Substitutions in an antibody Fv against an Acinetobacter Knr4/Smi1-like protein

A tryptophan, large and able both to pack and to donate a hydrogen bond, stands beside a cysteine on one strand of our target, a Knr4/Smi1-like domain-containing protein from Acinetobacter. The sequence here may represent just one domain.

The target sequence is: MDVINKIKSKLQKQNVSLNTPATWQEILAFEYKYQVKLSPILRTYFLEFNGIANRDMDDNYFTFLSLADFQLFESISSYYDKDKHLYPNCFVFSDYLVWCWGYVVQLDQLGLDGVVYHVGGSSKRKIADSFTAFLQQYLIDSNELL

The binder is an antibody Fv, which starts as: VH: QVQLQQSGADLVRPGASVKLSCTASGFTFTGQRIHWVKQRPEQGLEWIGRILLSSGFTKYAPKFQDKATLTADTSSNTAYLQLSSLTSEDTAVYYCGREPLIDSWGQGTTLTVSS VL: DIVMTQSQKLMSTSVGDRVSITCKASQIVHIMLAWYQQKPGQSPKPLIYLATNRHTGVPDRFTGSGSGTDFTLTINNVQSDDLADYFCLQETLRYATFGAGTKLELK

Co-folded model of the target and the binder:
């Protein structure tokens, strides 16, 4: 919760426009469609922040995607990642520098704060133990995210 | 094609301030970032900082935080480098550059600080 | 602060040789590294981005390699037109820094 407010403040200082917040109805529809439960931090992310408007980048070249653009990683074009099938139940929430690489979060049916992976291109790895941890590292401009 | 046009050469006195400009053209995206780079022959290339044209948001190399001020005019797609309290150490060619890992460079502006 | 070290300031070579120019980062920069060529009186020319990718129009004889902290620009079959200064640049989430440069001369 506090981390989402700090991210919004960080982006406001960059004069970056945010998307219209998602609604609870949209959250429930997403969870039904994919048979998953969003973690509390992901729900707050979509309900209060909902990513950067117009697929713009922040000053560090990150996009942050809205709930409407939050795609199952297996469903994206193989042009972006040929190994996407190895990451079931992962969803794309951000990319760096127009898909030089991307970031996915693993969802489940329990609503756990899922693991984040660095994907796309040639560099693939676990980048954070949770979405919360990813956002905390983003706040401090941690090079561990690259 | 993206092009970066820089202001002309300048001769200034020690202790003064100067404002150099860099105008970007050949694109329509508002997320353009402009870097500034200093070059003295014996010192090589030094990154000064960068600015996001749409917002004026800046980052600076630590050694330039008290020397340089980056600003932008979004209506003209122009970035500015202001240098203060000029000394002979500020005599250099100043480049602007675009995007991550500076994929396009301006022609450079020569600044001479002389009494 | 990330320091980029190009250990060789000057390299002498002959046409047809292979030359390797190195750049070492004081901290991990992953693949956020670029290489530039600069000839006297000219702006730097981009050669390599993201450690290994050639910019459009750059001849195949220029090859970038490495990741993390140790990076190499290799010039195969050196030509007289390759006489220039070569610089690396890292750009991480906080700062960018250049290496001091390597001057390539033909002998």
């Amino acid at each position: 919760m506090d981390v989402i407010n700090k991210i919004k403040s960080k982006l406001q200082k960059q004069n970056v426009s945010l998307n219209t917040p998602a609604t609870w109805q949209e959250i429930l529809a997403f969870e039904y469609k994919y048979q998953v439960k969003l973690s509390p931090i992901l729900r707050t992310y979509f309900l209060e922040f909902n990513g950067i408007a117009n697929r713009d980048m922040d000053d560090n070249y990150f996009t942050f995607l809205s709930l409407a653009d939050f795609q199952l990683f297996e469903s994206i074009s193989s042009y972006y990642d040929k190994d996407k099938h190895l990451y079931p139940n992962c969803f794309v929430f951000s990319d760096y520098l127009v898909w030089c690489w991307g970031y996915v979060v693993q969802l489940d049916q329990l609503g756990l704060d899922g693991v984040v992976y660095h994907v796309g291109g040639s560099s693939k790895r676990k980048i954070a133990d949770s979405f919360t941890a990813f956002l905390q590292q983003y706040l401090i401009d941690s090079n561990e995210l690259l | 094609q993206v092009q970066l046009q820089q202001s002309g050469a300048d001769l200034v006195r020690p202790g003064a301030s100067v404002k150099l400009s860099c105008t970007a053209s050949g694109f329509t995206f508002t997320g353009q970032r402009i870097h500034w780079v200093k070059q003295r022959p014996e010192q090589g290339l030094e990154w000064i900082g960068r600015i996001l044209l749409s917002s004026g948001f800046t980052k600076y190399a630590p050694k330039f935080q008290d020397k340089a001020t980056l600003t932008a005019d979004t209506s003209s797609n122009t970035a500015y480098l202001q240098l203060s309290s000029l000394t002979s150490e500020d005599t250099a060619v100043y480049y602007c550059g675009r995007e991550p890992l500076i994929d396009s460079w301006g022609q450079g502006t020569t600044l001479t600080v002389s009494s | 602060d990330i320091v980029m070290t190009q250990s060789q300031k000057l390299m002498s070579t002959s046409v047809g040789d292979r030359v390797s120019i190195t750049c070492k980062a004081s901290q991990i920069v992953h693949i956020m590294l670029a290489w530039y060529q600069q000839k006297p009186g000219q702006s730097p020319k981009p050669l390599i981005y993201l450690a290994t990718n050639r910019h459009t129009g750059v001849p195949d004889r220029f090859t970038g390699s490495g990741s993390g902290t140790d990076f190499t620009l290799t010039i195969n079959n050196v030509q007289s037109d390759d006489l220039a200064d070569y610089f690396c640049l890292q750009e991480t989430l906080r700062y960018a820094t250049f290496g001091a440069g390597t001057k390539l001369e033909l002998k």

Numbering runs sequentially along each chain and follows no antibody scheme. Every structure and binding outcome here is a prediction, with no experimental measurement behind it. Each candidate is compared with the parent sequence, meaning the best design so far. The starting Fv has no reliably modelled position on the target.

For the heavy-chain Arg33Leu/Ser55Gln variant, predicted affinity declines. The pair removes a positive charge from CDR-H1 and lengthens a polar side chain in CDR-H2. Neither version docks convincingly, so contacts cannot explain the drop, and the parent sequence stays.

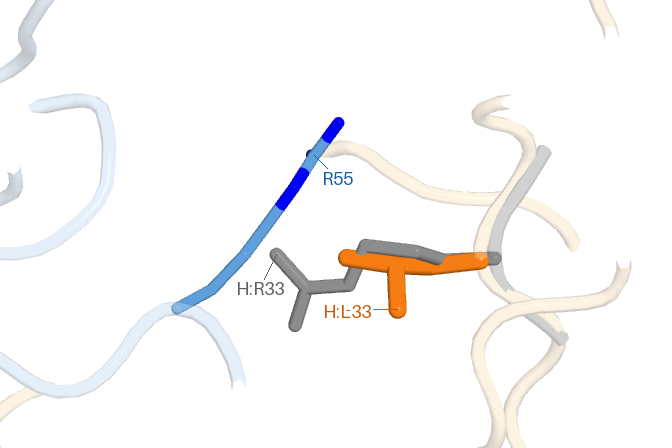
Heavy-chain Arg33Leu near target Arg55, with the old binder overlaid on the new pose; in all close-ups the old side chain is gray, the new one orange and target residues blue. These views use one predicted model apiece and draw its polar contacts as dashes; a bond that most other predictions lack is treated as absent in the text.

With the parent sequence as the baseline, heavy-chain Ser55Phe with light-chain Leu50Trp lowers predicted affinity. Both put aromatic bulk into a second CDR loop, but the Fv still finds no dependable position, and both are dropped.

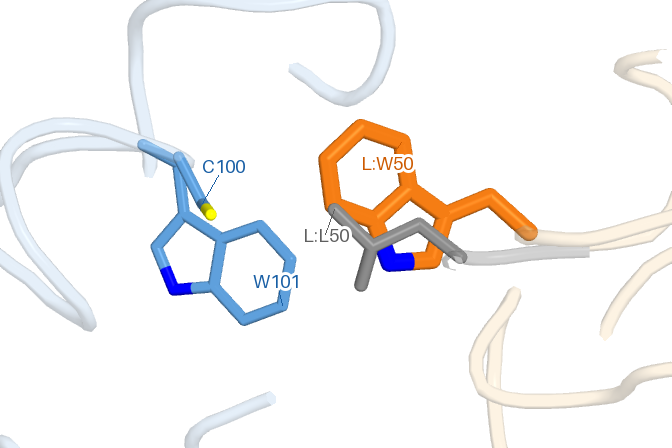
Light-chain Leu50Trp with target Cys100 and Trp101.

Heavy-chain Arg33Trp with light-chain Thr92Val makes modelled binding weaker. An indole replaces the CDR-H1 charge, and a methyl replaces a hydroxyl in CDR-L3. With the complex uncertain, I cannot say what either costs, and neither is kept.

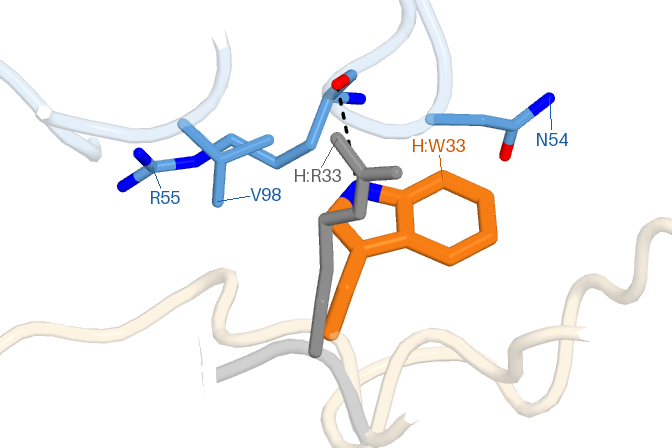
Heavy-chain Arg33Trp, overlaid on the new pose, with target Asn54, Arg55 and Val98.

Set against the parent sequence, heavy-chain Phe57Val with light-chain Glu91Asp comes out negative for computed binding. Both shorten a side chain, removing a ring in CDR-H2 and drawing in a carboxylate in CDR-L3. There are no trustworthy contacts to interpret, and the pair is discarded.

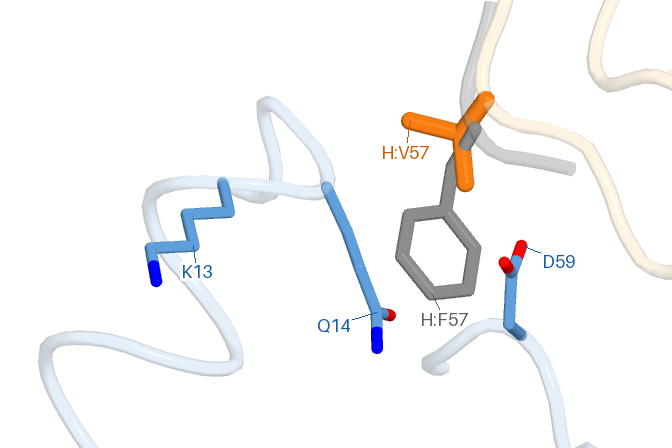
Heavy-chain Phe57Val with target Lys13, Gln14 and Asp59.

Heavy-chain Phe29Leu with light-chain Thr92Ile falls below the parent sequence in predicted binding. CDR-H1 gives up an aromatic ring while CDR-L3 becomes more hydrophobic. The docking remains unsettled and the two effects cannot be separated, so the parent sequence stands.

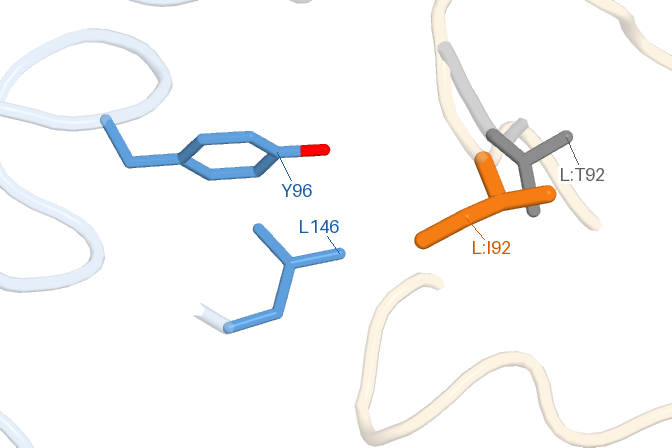
Light-chain Thr92Ile, overlaid on the new pose, with target Tyr96 and Leu146.

If heavy-chain Glu99Arg and light-chain Leu93Pro are applied, binding is expected to go down. One reverses a charge in CDR-H3 and the other constrains the CDR-L3 backbone. Either could disturb its loop, though no credible complex shows this. Both are left behind.

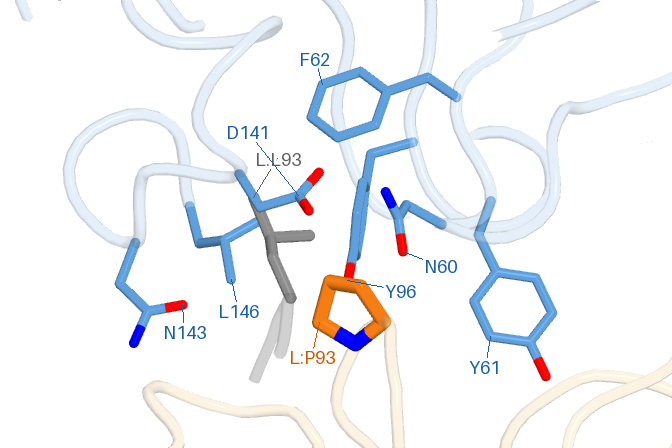
Light-chain Leu93Pro with target Asn60, Tyr61, Phe62, Tyr96, Asp141, Asn143 and Leu146.

For heavy-chain Leu52Ile with light-chain Arg94Lys, computed affinity declines. These are conservative swaps, moving a branch point in CDR-H2 and exchanging one cation for another in CDR-L3. The ill-defined interface offers no reason, and the candidate is set aside.

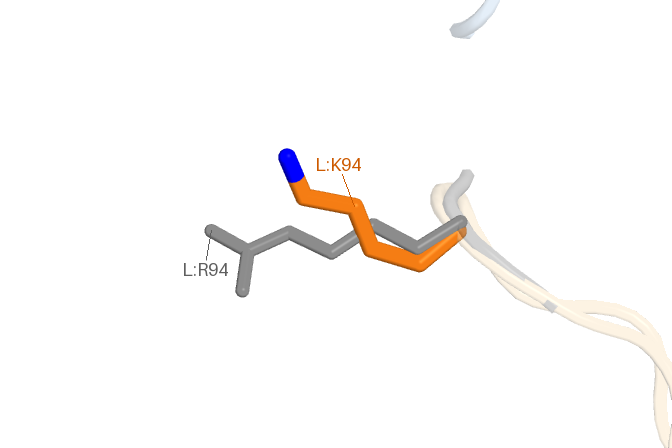
Light-chain Arg94Lys, overlaid on the new pose, with no target residue near enough to draw.

Heavy-chain Phe29Trp keeps predicted affinity at about the parent sequence's level. The larger ring in CDR-H1 seems tolerated, but it does nothing to settle the Fv on the target and is not adopted.

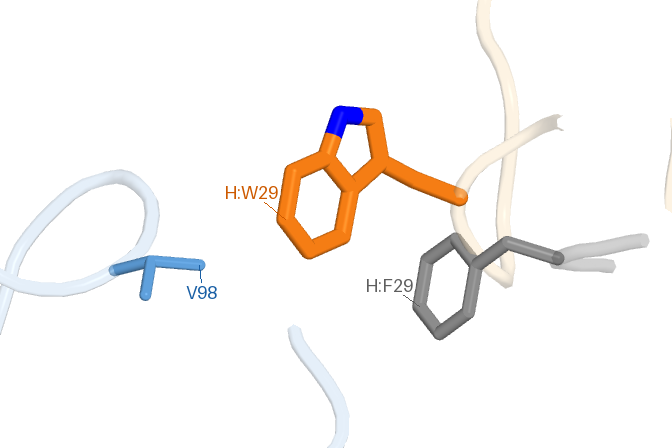
Heavy-chain Phe29Trp, overlaid on the new pose, with target Val98.

Light-chain Arg94Gly makes predicted binding weaker. Glycine removes a charged side chain and loosens the CDR-L3 backbone. Either effect might matter, but the placement is too doubtful to tell, and the arginine stays.

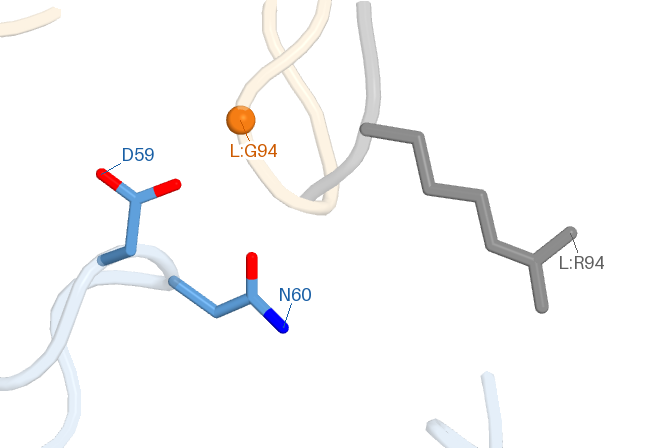
Light-chain Arg94Gly, overlaid on the new pose, with target Asp59 and Asn60.

Compared with the parent sequence, heavy-chain Ser55Asn with light-chain Leu50Ile is negative for modelled binding. An amide replaces a hydroxyl in CDR-H2, and a CDR-L2 side chain changes its branching. Again no reliable contacts explain the result, and we keep the starting sequence.

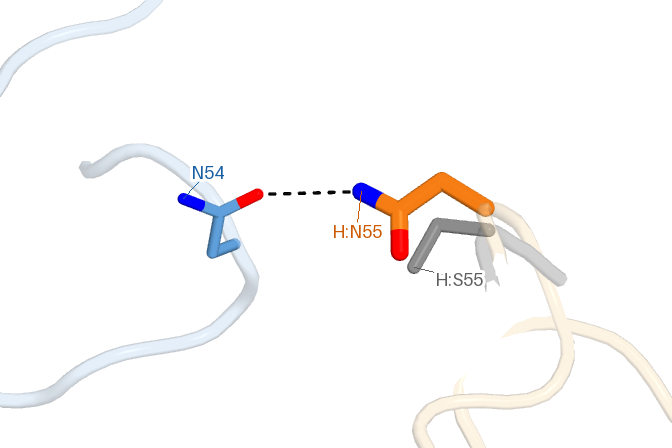
Heavy-chain Ser55Asn, overlaid on the new pose, with target Asn54.

Heavy-chain Pro100Val places predicted binding far above that of the parent sequence. With proline in this CDR-H3 position the Fv has no settled orientation; with valine it docks convincingly, the new side chain resting against target Tyr61 and Leu97. A compact, branched hydrocarbon suits that aromatic and aliphatic surface. Removing the proline ring also frees the backbone and restores an amide hydrogen, so I suspect that loop shape contributes along with packing. This candidate becomes the parent sequence.

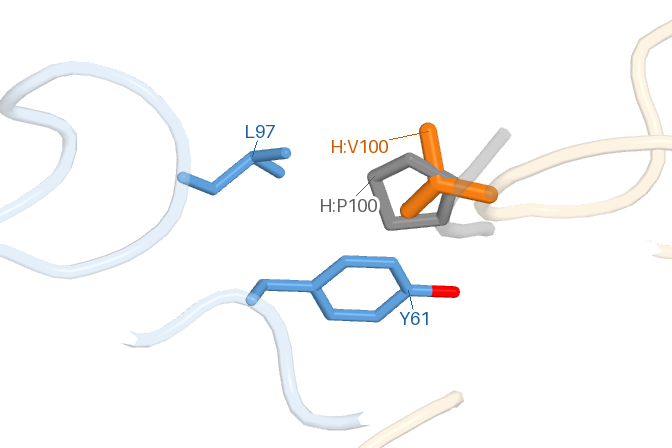
Heavy-chain Pro100Val with target Tyr61 and Leu97.

If heavy-chain Lys59Arg is applied, binding is predicted to go up. The CDR-H2 lysine forms salt bridges with target Asp59 and Asp141 and a hydrogen bond to target Asn60. Arginine keeps the salt bridges, but loses that hydrogen bond and approaches the like-charged target Lys10. Heavy-chain Leu52 also comes away from target Gln14, and light-chain Leu93 from target Asp141. These changes alone do not explain a gain. My guess is that the broad guanidinium group spans the carboxylates better than an amine does. The arginine is carried forward.

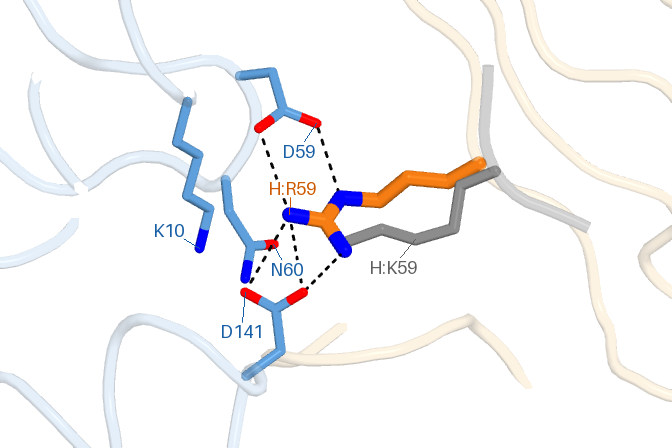
Heavy-chain Lys59Arg with target Lys10, Asp59, Asn60 and Asp141.

For the light-chain Glu91Asp/Thr92Ile variant, predicted affinity improves. In CDR-L3, the shorter acid keeps the glutamate's hydrogen bond and packing with target Tyr61. The threonine lies against target Leu146, whereas isoleucine reaches both Leu146 and Trp101 and makes a backbone hydrogen bond to target Tyr96. Nearby, light-chain Met32 gains contact with target Tyr61, and light-chain Leu93 with target Asn60 and Asn143. In exchange, heavy-chain Arg33 loses its packing and hydrogen bond with target Asp59, and heavy-chain Arg50 its hydrogen bond to target Asn60.

A closer light-chain fit on this largely hydrophobic patch plausibly outweighs those losses, but neither substitution is tested alone. Each also appeared in an unfavorable pair before the Fv had a defined position, a reminder that partners and background matter. Both join the parent sequence.

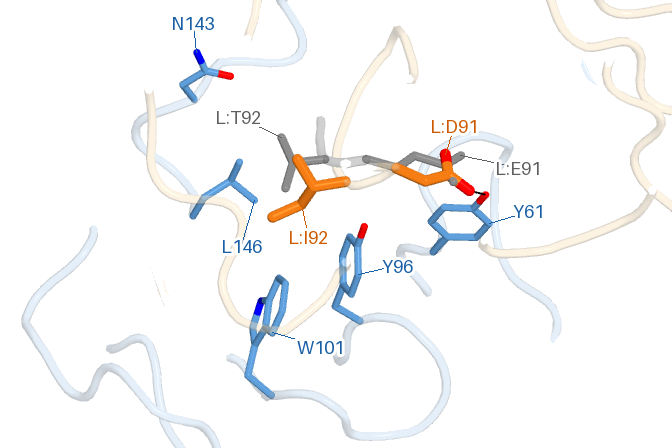
Light-chain Glu91Asp/Thr92Ile with target Tyr61, Tyr96, Trp101, Asn143 and Leu146.

With this parent sequence as the baseline, heavy-chain Arg33Glu lowers predicted affinity sharply. The CDR-H1 arginine hydrogen-bonds to the backbone of target Asp58 and leans on target Tyr61; with glutamate, the whole docking becomes unreliable. A carboxylate cannot donate that hydrogen bond and is probably repelled by target Asp58 and Asp59. The earlier leucine and tryptophan results fit a preference for arginine, though both came in pairs. Arginine is retained.

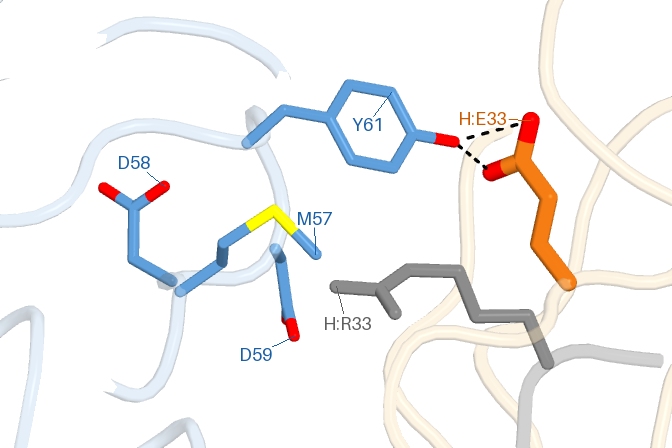
Heavy-chain Arg33Glu with target Met57, Asp58, Asp59 and Tyr61.

Heavy-chain Phe57Leu makes computed binding weaker. In CDR-H2, leucine touches target Gln14 and Asp59 just as phenylalanine does. Heavy-chain Arg33 and Arg50 even recover their lost contacts with target Asp59 and Asn60, while light-chain Asp91 stops packing against target Tyr61. The contacts give no clear verdict, but the flat ring may cover this surface more fully, which would also fit the earlier paired valine result. Phenylalanine stays.

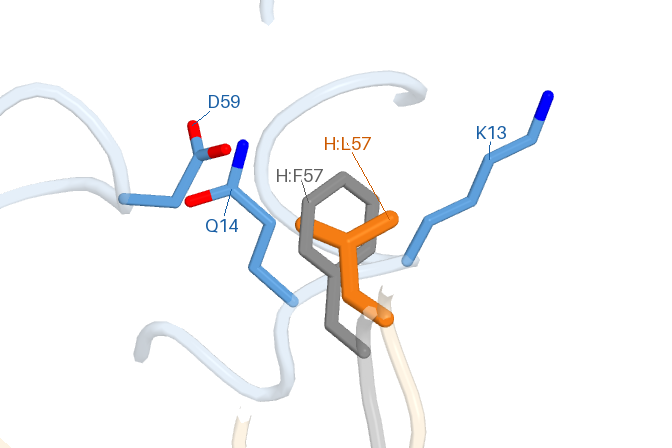
Heavy-chain Phe57Leu with target Lys13, Gln14 and Asp59.

Against the parent sequence, heavy-chain Arg59Tyr is strongly negative for predicted binding. Arginine bridges target Asp59 and Asp141, and with neutral tyrosine the Fv no longer has a convincing position. Since lysine also supports those salt bridges, I infer that positive charge is the main requirement and arginine's geometry a refinement. The tyrosine is rejected.

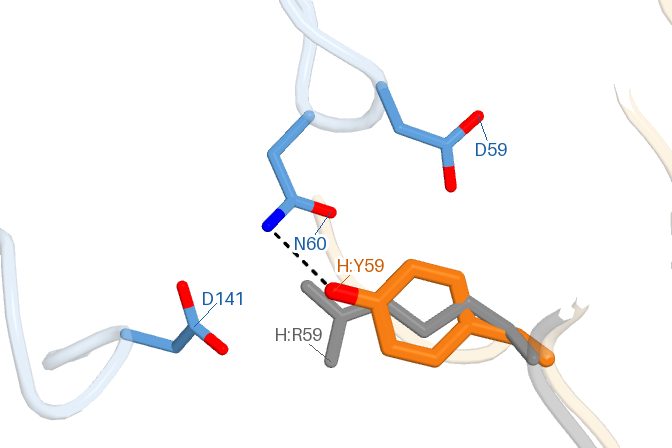
Heavy-chain Arg59Tyr with target Asp59, Asn60 and Asp141.

Heavy-chain Leu52Gln ranks below the parent sequence in modelled binding. The CDR-H2 leucine sits against target Asp59, whereas glutamine only grazes target Gln14. It appears to give up packing without earning a hydrogen bond in return. Isoleucine also fared worse here, though in a pair, so shape may count as well as hydrophobicity. Leucine remains.

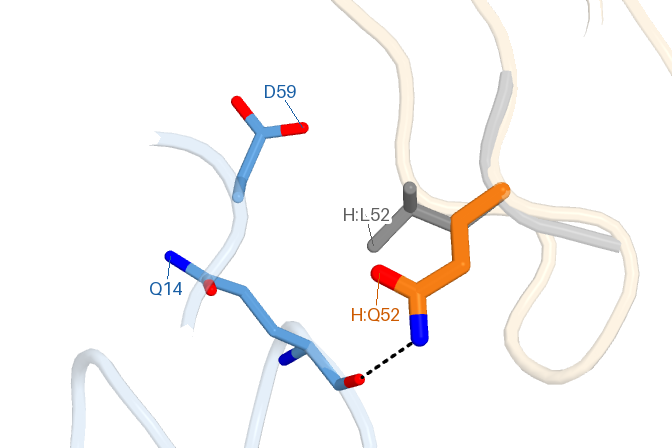
Heavy-chain Leu52Gln with target Gln14 and Asp59.

The best design overall carries heavy-chain Lys59Arg/Pro100Val and light-chain Glu91Asp/Thr92Ile. Its interface is confidently modelled, and it is predicted to bind far better than the starting Fv.

Its sequence is: VH: QVQLQQSGADLVRPGASVKLSCTASGFTFTGQRIHWVKQRPEQGLEWIGRILLSSGFTRYAPKFQDKATLTADTSSNTAYLQLSSLTSEDTAVYYCGREVLIDSWGQGTTLTVSS VL: DIVMTQSQKLMSTSVGDRVSITCKASQIVHIMLAWYQQKPGQSPKPLIYLATNRHTGVPDRFTGSGSGTDFTLTINNVQSDDLADYFCLQDILRYATFGAGTKLELK

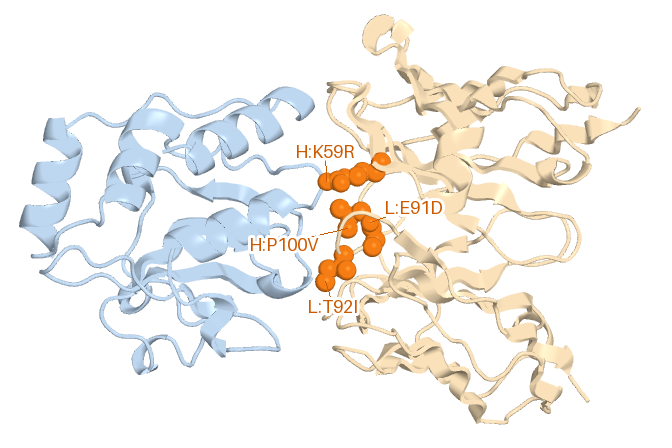
The final complex, with the target pale blue, the binder pale orange and side chains that differ from the start as orange spheres.

The predictions favor a binder that meets the target's acidic loops with positive charge and its aromatic patch with hydrophobic side chains. Heavy-chain Arg33 and Arg59 serve target Asp58, Asp59 and Asp141, supported in the model by a salt bridge from the untested heavy-chain Arg50 to target Asp59. Heavy-chain Phe57 and Leu52 supply packing alongside them. At the aromatic patch, the clearest preference is valine over proline at heavy-chain position 100, against target Tyr61 and Leu97.

On the light chain, the predictions favor Asp91 and Ile92 as a pair, one hydrogen-bonding to target Tyr61 and the other packing against target Trp101 and Leu146. Light-chain Arg94 adds hydrogen bonds to target Asn60, Asp141 and Asn143. Light-chain Ile28, His30, Ile31 and Met32 cover the surface around target Trp101, although no candidate tests them. The changes to avoid are an acid at heavy-chain position 33, loss of the cation at 59, a smaller aliphatic side chain at 57 and a polar amide at 52.